Q: The target is a nuclear transport factor 2 family protein from Actinomycetes, possibly one domain of it: MTAASSPDHAAVLAVIHGMYANYMTGNRVGIDEVLADGFTMYDSAHTPLITGFDELNDVRAGRPSADGPPSEVLTEYDVHVSVDDDLAIAAYMLRVDFPDRPGAAPEICRVTAVMRRVDASWRIIHLHEDVLPAEVLAS

The starting binder is a nanobody: EVQLVESGGGLVQTGDSLRLSCAASGSISNLVYMAWFRQAPGKQRELVARVNSFGFTDYADFAKVRFTISRDTAKQTVYLQMSSLRPEDTAVYYCAVALGPDTYWGQGTQVTVSS

Modelled complex:
């Protein structure tokens, strides 16, 4: 059962969508504006926990570069949001399409975002992304 | 399972408008997005615009000003309103519907923009 959307629910959804829209346009400033100081992250392609911007930027620097923004298309779906005062948890699926690789199947990730409201803005304090293996998708 | 019927393409002149339609038959539960892609001769297929299951829209840079994607949820139909068309917009336009890990494609509709 889904309760009617609240302003906080809508704001949390907008932050999540905005993060992926900013990723797709290469707008790192916009992504970083929704990450809280001291955030933590499990990235699907990086084994250790990432803590804070210095470590995130080290991971970013180690990635293969292409001129301009990445070509992946990222879409959140099946989003469930729980809000308790200034804390929110969003659990959702993330579909990643690779339009520049003909025949590539999309990747499907499970994502959990933990967020805190600071000065009327929601910020991510923890993000966990993992790609589902093909055998899990087939079941 | 899901069948897509595209319409609205054709031959037009620079500056004209066109509206593309794509109706999905069958169940579209677990919807991720409805989208328009295009492919010009000798080029790779590229995203034009998409609308996700929450109504958020995203556009390629070339489309941001001139094109509008919209969705009629009751009719399971996605539209692309194209205005100020240019010869560079000449391409086959494809409707796509993403359901979880699966993608369904229309057959494509030709848009040709003459000088």
């Amino acid at each position: 059962m889904t309760a009617a959307s609240s302003p906080d629910h809508a704001a949390v959804l907008a932050v999540i969508h905005g993060m992926y829209a900013n990723y797709m346009t290469g707008n790192r400033v916009g992504i970083d504006e929704v990450l809280a100081d001291g955030f933590t992250m499990y990235d699907s392609a990086h084994t250790p926990l990432i803590t804070g911007f210095d470590e995130l930027n080290d991971v970013r620097a180690g990635r293969p570069s292409a001129d301009g923004p990445p070509s992946e298309v990222l879409t959140e779906y099946d989003v469930h949001v729980s809000v308790d005062d200034d804390l929110a948890i969003a659990a959702y699926m993330l579909r990643v399409d690779f339009p520049d690789r003909p025949g590539a199947a999309p990747e499907i990730c499970r994502v959990t975002a933990v967020m805190r409201r600071v000065d009327a803005s929601w910020r991510i304090i923890h993000l966990h992304e993992d790609v589902l293996p093909a055998e899990v998708l087939a079941s | 399972e899901v069948q897509l019927v595209e319409s609205g393409g054709g031959l037009v002149q620079t500056g004209d408008s066109l509206r593309l339609s794509c109706a999905a038959s069958g169940s579209i539960s677990n919807l991720v997005y409805m989208a328009w892609f295009r492919q010009a001769p000798g080029k790779q297929r590229e995203l034009v615009a998409r609308v996700n299951s929450f109504g958020f829209t995203d556009y390629a840079d070339f489309a941001k000003v001139r094109f509008t994607i919209s969705r009629d949820t009751a009719k399971q139909t996605v539209y692309l309103q194209m205005s100020s068309l240019r010869p560079e917009d000449t391409a086959v336009y494809y409707c796509a519907v993403a359901l979880g890990p699966d993608t369904y494609w229309g057959q494509g509709t030709q848009v040709t923009v003459s000088s």

How does it sit on the target?

A: All structures and outcomes here are computed predictions, with no measurements behind them. Numbering is sequential along each chain, not by an antibody scheme.

In the binder's CDR1, Val32 and Tyr33 lie on the target's strands around Thr75. In CDR2, Arg50 and Asn52 hydrogen-bond to that sheet, Phe54 meets the target's loop residue Val79, and Phe56 and Asp58 face its helical His17. CDR3 gathers around the target's Arg95.

Q: How does P101A alter the interaction?

A: It is predicted to leave it about the same. In CDR3, alanine rests against the target's Ile108 just as proline does, so the ring seems dispensable. The starting design remains the incumbent, the best so far and the parent of the next mutant.

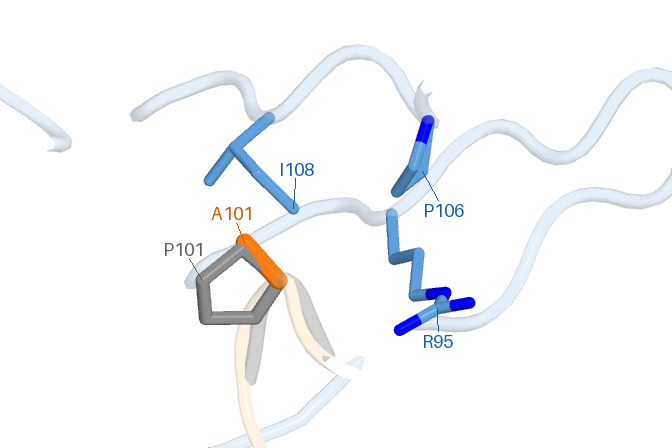
P101A near target Arg95, Pro106 and Ile108, with the old side chain gray, the new one orange and target residues blue. Dashes in these pictures mark polar contacts in a single prediction; only those that persist from model to model count as bonds in the text.

Q: Would one expect N52K to bind less well than the incumbent?

A: No, comparable binding is predicted, and Asn52 stays. Lysine replaces a hydrogen bond to the target's Glu76 with a salt bridge, touches Thr75 and bonds to His17. The binder's Asp58 loses its own bond to His17, which may cancel the gains.

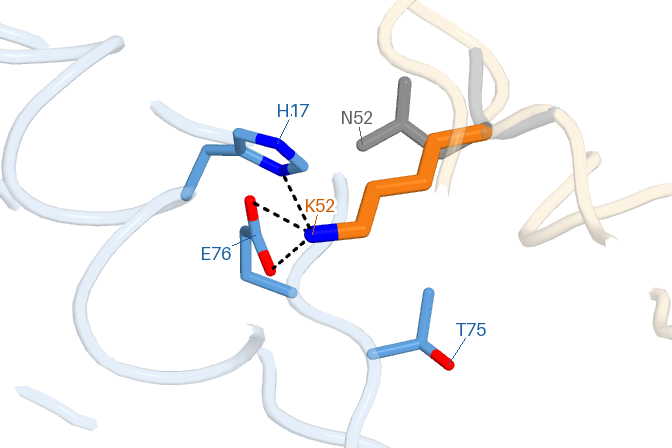
N52K with target His17, Thr75 and Glu76.

Q: Briefly, what is the expected effect of T103V?

A: It is expected to diminish binding. Thr103 in CDR3 hydrogen-bonds to the target's Arg95, whereas valine only grazes it. The two side chains are similar in size, which points to the missing hydroxyl.

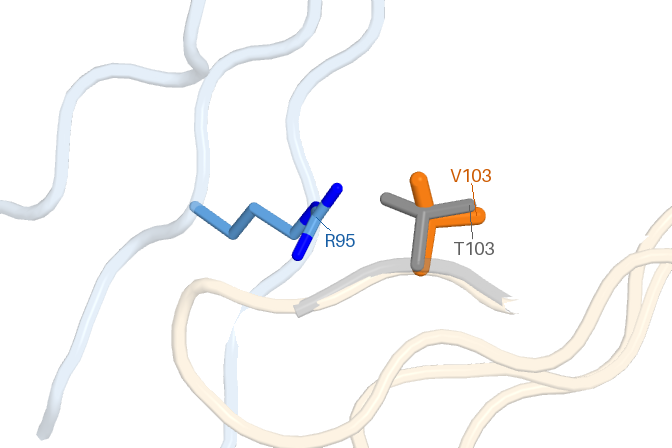
T103V beside target Arg95.

Q: Would L99W+D102A+T103I be preferred over the incumbent?

A: No, the incumbent is predicted to bind far better. Its Leu99 hardly reaches the target's Arg95, while Thr103 and the backbone of Asp102 hydrogen-bond to it. The mutant cannot be placed reliably, so its contacts are unknown and no single CDR3 mutation takes the blame.

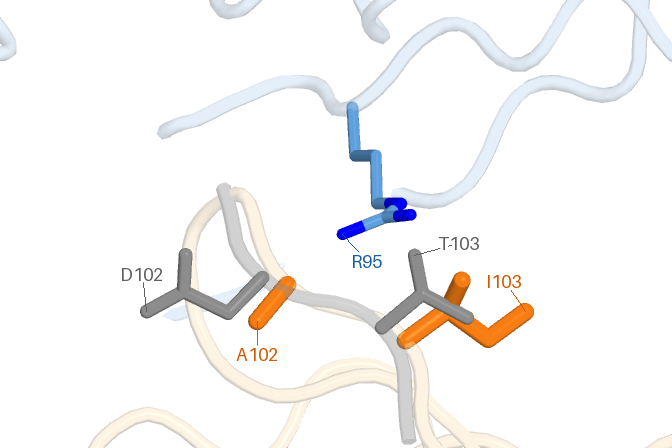
D102A+T103I beside target Arg95.

Q: How does D58H+A98E+T103Q alter the interaction?

A: The modelled interaction is greatly diminished. The mutations replace Asp58, which bonds to the target's His17, along with Ala98 and Thr103, which both meet its Arg95. Disturbing both patches may be too much, but there is no dependable pose to explain the loss.

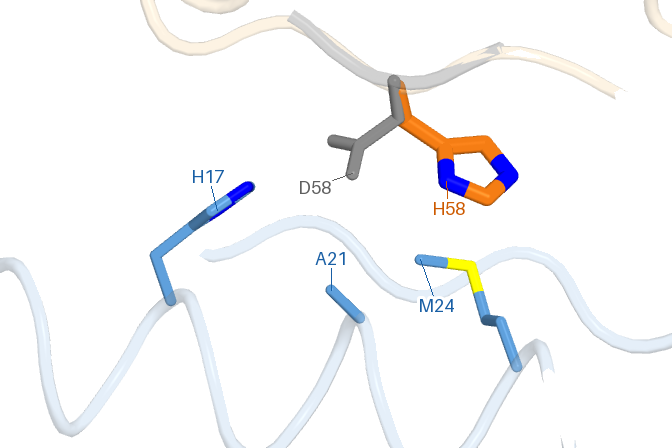
D58H, with the mutant laid onto the earlier design's pose, near target His17, Ala21 and Met24.

Q: Is weaker binding predicted for F54Y?

A: No, better binding is predicted, and this mutant becomes the incumbent. Tyrosine keeps the contact with the target's Val79, adds a hydrogen bond to its backbone and reaches Leu13, as the binder's Phe56 now does too. The hydroxyl probably anchors the ring to the loop while preserving its nonpolar packing.

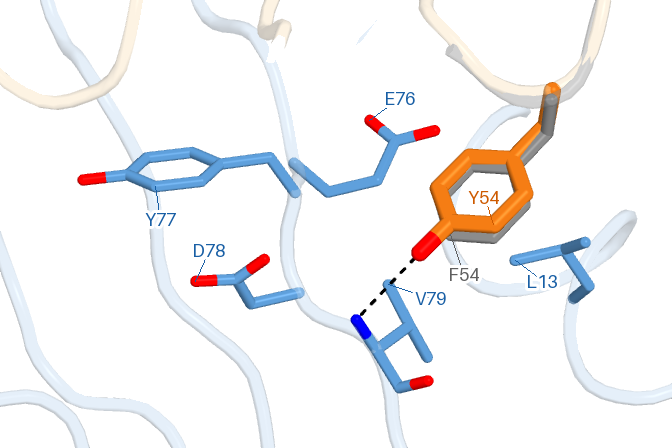
F54Y among target Leu13, Glu76, Tyr77, Asp78 and Val79.

Q: What is Y33R expected to do to binding?

A: It is expected to have little effect, so Tyr33 stays. Tyrosine lies against the target's Thr75 and Asp97 and hydrogen-bonds to the latter. Arginine forms a salt bridge with Asp97 but brings positive charge near the target's Arg95, perhaps an even trade.

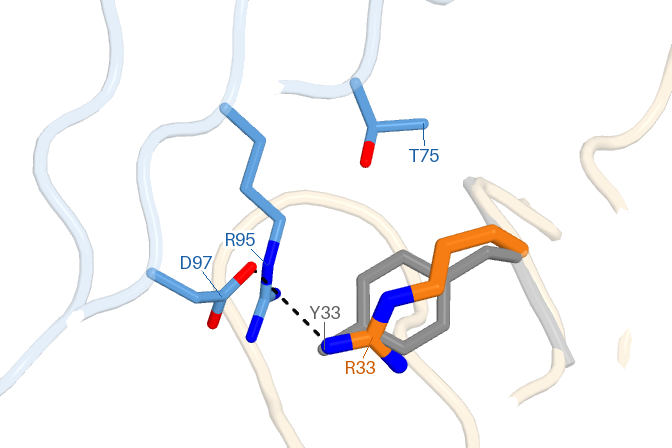
Y33R with target Thr75, Arg95 and Asp97.

Q: Would F56K be preferred for engaging the target?

A: No, the incumbent is predicted to bind better. Phe56 covers the target's helical Leu13, Ala14 and His17, while lysine merely brushes Ala21. The binder shifts, and although its Tyr54 finds new partners, its Arg50 loses hydrogen bonds to the target's Leu74 and Thr75. The ring may help seat the whole loop.

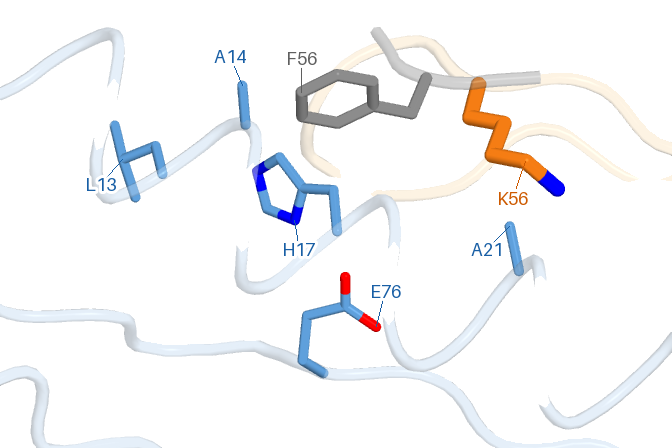
F56K near target Leu13, Ala14, His17, Ala21 and Glu76.

Q: How does V32N change the interaction?

A: It is predicted to weaken it sharply. Valine nestles among the target's Thr75, Tyr77 and Arg95. Asparagine loses Thr75, and the binder's Phe56 lets go of the target's Leu13. A polar amide is probably costly to bury here without a hydrogen bond in return.

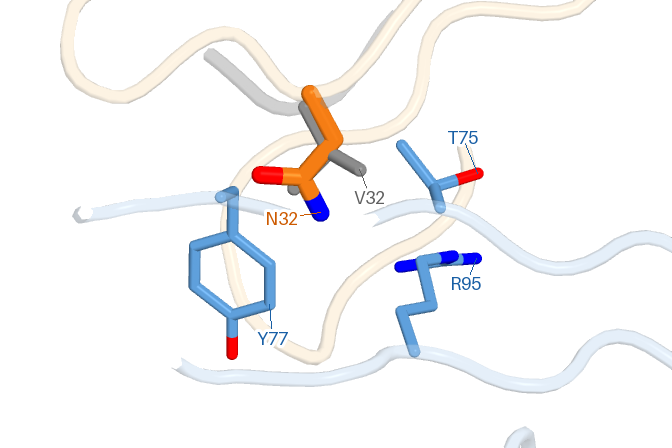
V32N with target Thr75, Tyr77 and Arg95.

Q: Would one expect V32I+T57I+P101A to bind less well?

A: No, better binding is expected, and all three mutations join F54Y in the incumbent. Ile32 and Ala101 keep their predecessors' partners, position 57 has no lasting target contact either way, and the binder's Asp58 gains contact with the target's Met24. Isoleucine may fill the space at 32 better, and P101A alone is neutral in the starting design, but no mutant isolates the cause.

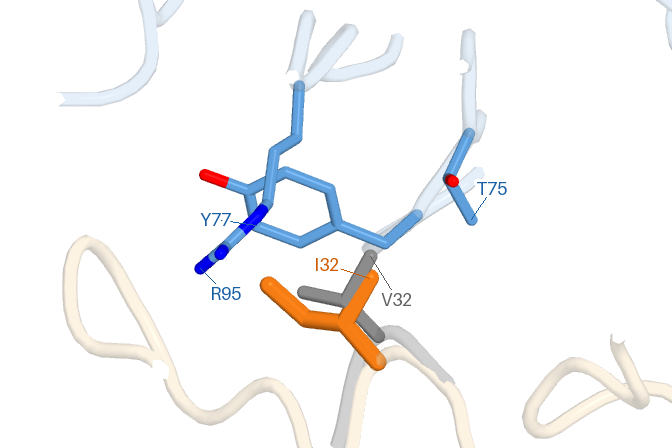
V32I with target Thr75, Tyr77 and Arg95.

Q: In short, what effect is expected from F56L?

A: It is expected to diminish binding greatly. Leucine retains the target's His17 but loses Leu13 and Ala14. The binder's Asn52 and Tyr54 also give up contacts with the target's Glu76 and Leu13, respectively. Being hydrophobic is apparently not enough, and the helix seems to suit a broad, flat ring.

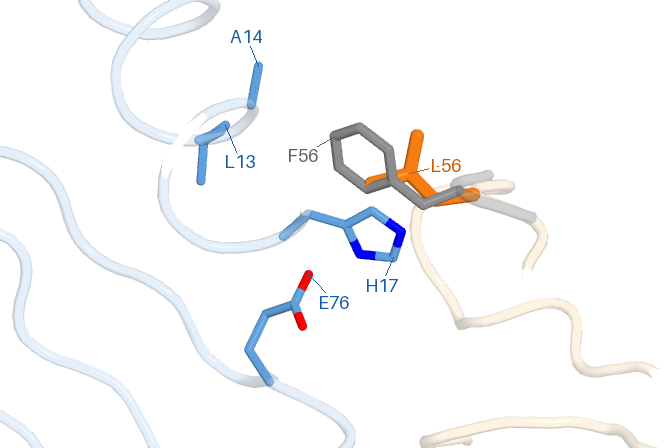
F56L near target Leu13, Ala14, His17 and Glu76.

Q: Would Y33H be preferred over the incumbent?

A: No, the incumbent has the better computed binding. Histidine hydrogen-bonds to the target's Thr75 but gives up tyrosine's packing and its bond to Asp97. The smaller ring probably cannot span both residues.

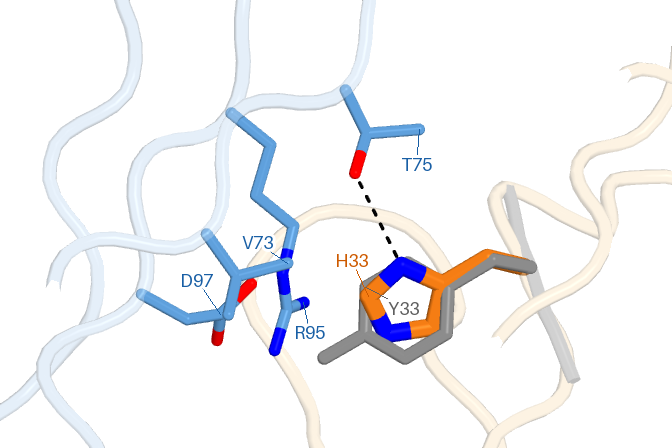
Y33H with target Val73, Thr75, Arg95 and Asp97.

Q: How does Y54L+A98S+T103H alter the interaction?

A: The predicted interaction is much weaker. Leu54 lacks tyrosine's hydrogen bonds to the target's backbone at Asp78 and Val79, and scarcely reaches Leu13 or Val79. Ser98 gains a bond to the target's Arg95, while His103 loses one. The losses at 54 and 103 fit the earlier single mutants, though their shares cannot be separated.

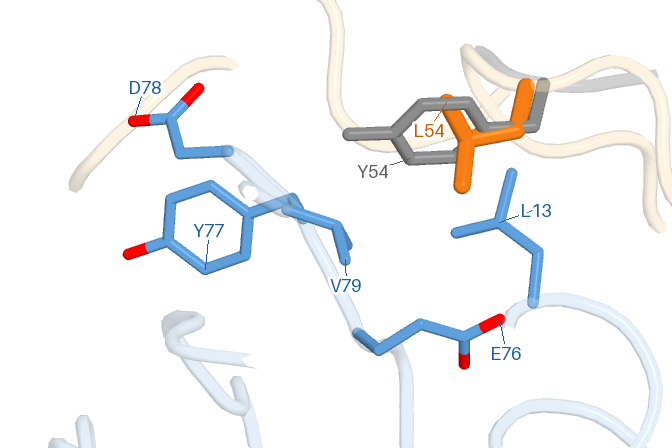
Y54L among target Leu13, Glu76, Tyr77, Asp78 and Val79.

Q: Is weaker binding expected from Y33E?

A: Yes, far weaker binding is predicted. Glutamate bonds to the target's Thr75 but abandons Asp97, plausibly because both are negative. The binder's Ile32 also loses touch with Thr75, and its Asn52 no longer bonds to the target's Glu76.

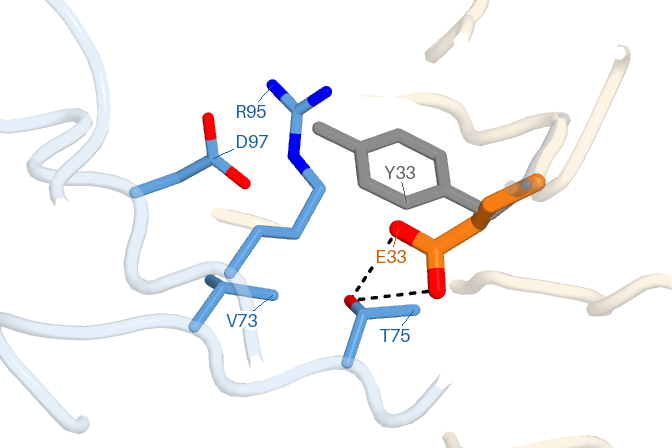
Y33E with target Val73, Thr75, Arg95 and Asp97.

Q: What is the expected effect of N52T?

A: It is expected to enhance binding, and it is carried forward into the incumbent. This CDR2 position trades a hydrogen bond to the target's Glu76 for packing against Thr75. A compact, branched side chain may fit the strand more snugly, since the long lysine also touches Thr75 without a net benefit.

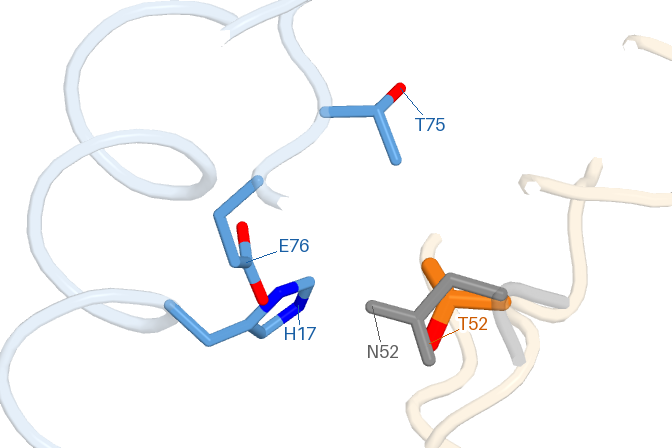
N52T with target His17, Thr75 and Glu76.

Q: Would Y33K be preferred for engaging the target?

A: No, the incumbent is predicted to bind far better. Lysine bonds to the target's Thr75 and replaces tyrosine's hydrogen bond to Asp97 with a salt bridge, but sits near the positive Arg95. The binder's Ile32 and Phe37 lose the target's Arg95 and Val73, respectively. Arginine carries the same charge and is tolerated in an earlier incumbent, so charge alone cannot explain this, and the lost packing may matter.

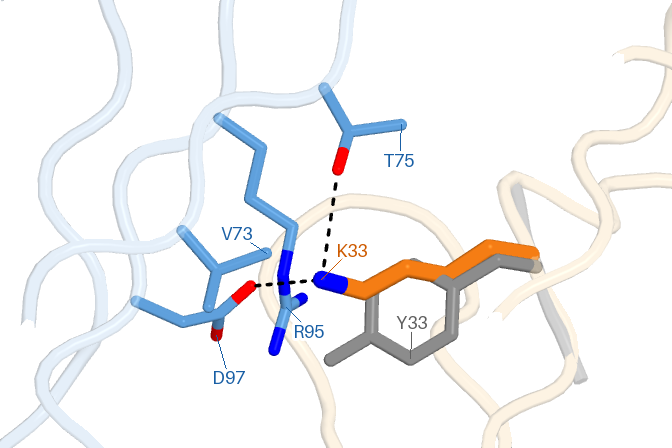
Y33K with target Val73, Thr75, Arg95 and Asp97.

Q: How does D58G change the interaction?

A: The modelled interaction is greatly diminished. Without a side chain, position 58 loses its hydrogen bond to the target's His17 and its contact with Met24, and the binder's Phe56 slips off the target's Ala14. Glycine may also loosen CDR2.

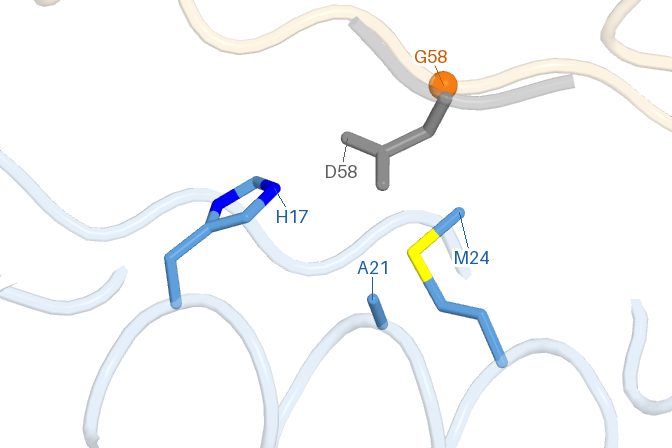
D58G near target His17, Ala21 and Met24.

Q: Would one expect F56D to bind less well than the incumbent?

A: Yes, weaker binding is predicted. Of the ring's target partners, aspartate keeps only His17, and it puts negative charge near Glu76. The binder's Tyr54 also loses the target's Leu13. Lost aromatic packing is again the likely cause, though the contacts do not explain why leucine's penalty is larger.

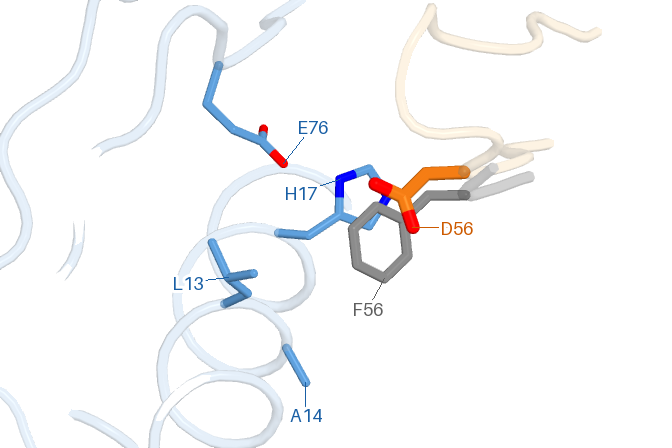
F56D near target Leu13, Ala14, His17 and Glu76.

Q: Which design comes out best overall?

A: The one carrying V32I+N52T+F54Y+T57I+P101A, predicted to bind far better than the start: EVQLVESGGGLVQTGDSLRLSCAASGSISNLIYMAWFRQAPGKQRELVARVTSYGFIDYADFAKVRFTISRDTAKQTVYLQMSSLRPEDTAVYYCAVALGADTYWGQGTQVTVSS

Its interface is modelled with confidence and extends into the binder's framework, where Phe37 and Leu47 meet the target's Val73 and Gln44 meets its Asp100.

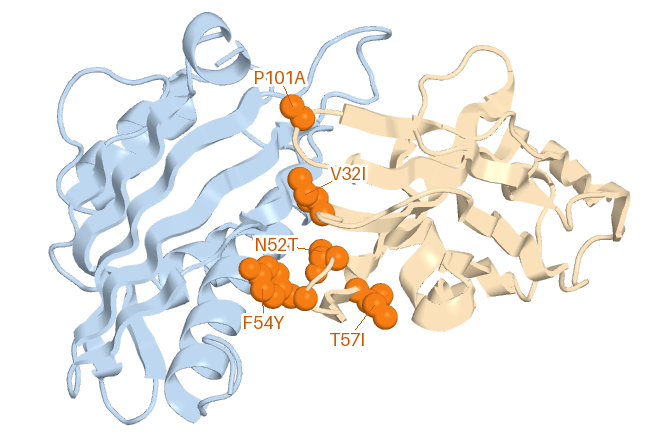
The whole final complex, with the target pale blue, the binder pale orange and side chains that differ from the start as orange spheres.

Q: What does this target want from a binder?

A: Along the target's helical face and neighbouring loop, the predictions favor an aromatic CDR2: Phe56 across Leu13, Ala14 and His17, and Tyr54 bonding to the backbone of Val79. Beside them, the binder's Asp58 supplies a hydrogen bond to His17.

On the target's strands, they favor a branched hydrophobic residue at binder position 32, a compact threonine at 52 and a tyrosine at 33 reaching from Thr75 to Asp97, with arginine the only tolerated replacement tried there. The binder's Arg50 bonds to this sheet too. The target's Arg95 is held by the CDR3 backbone and the hydroxyl of Thr103, while binder position 101 accepts proline or alanine.

The predictions disfavor removing the ring at 56, the side chain at 58 or the hydroxyl at 103, as well as asparagine at 32 and histidine, glutamate or lysine at 33. None of the new salt bridges improves predicted binding. The gains come with modest changes that preserve the existing packing and add a little to it.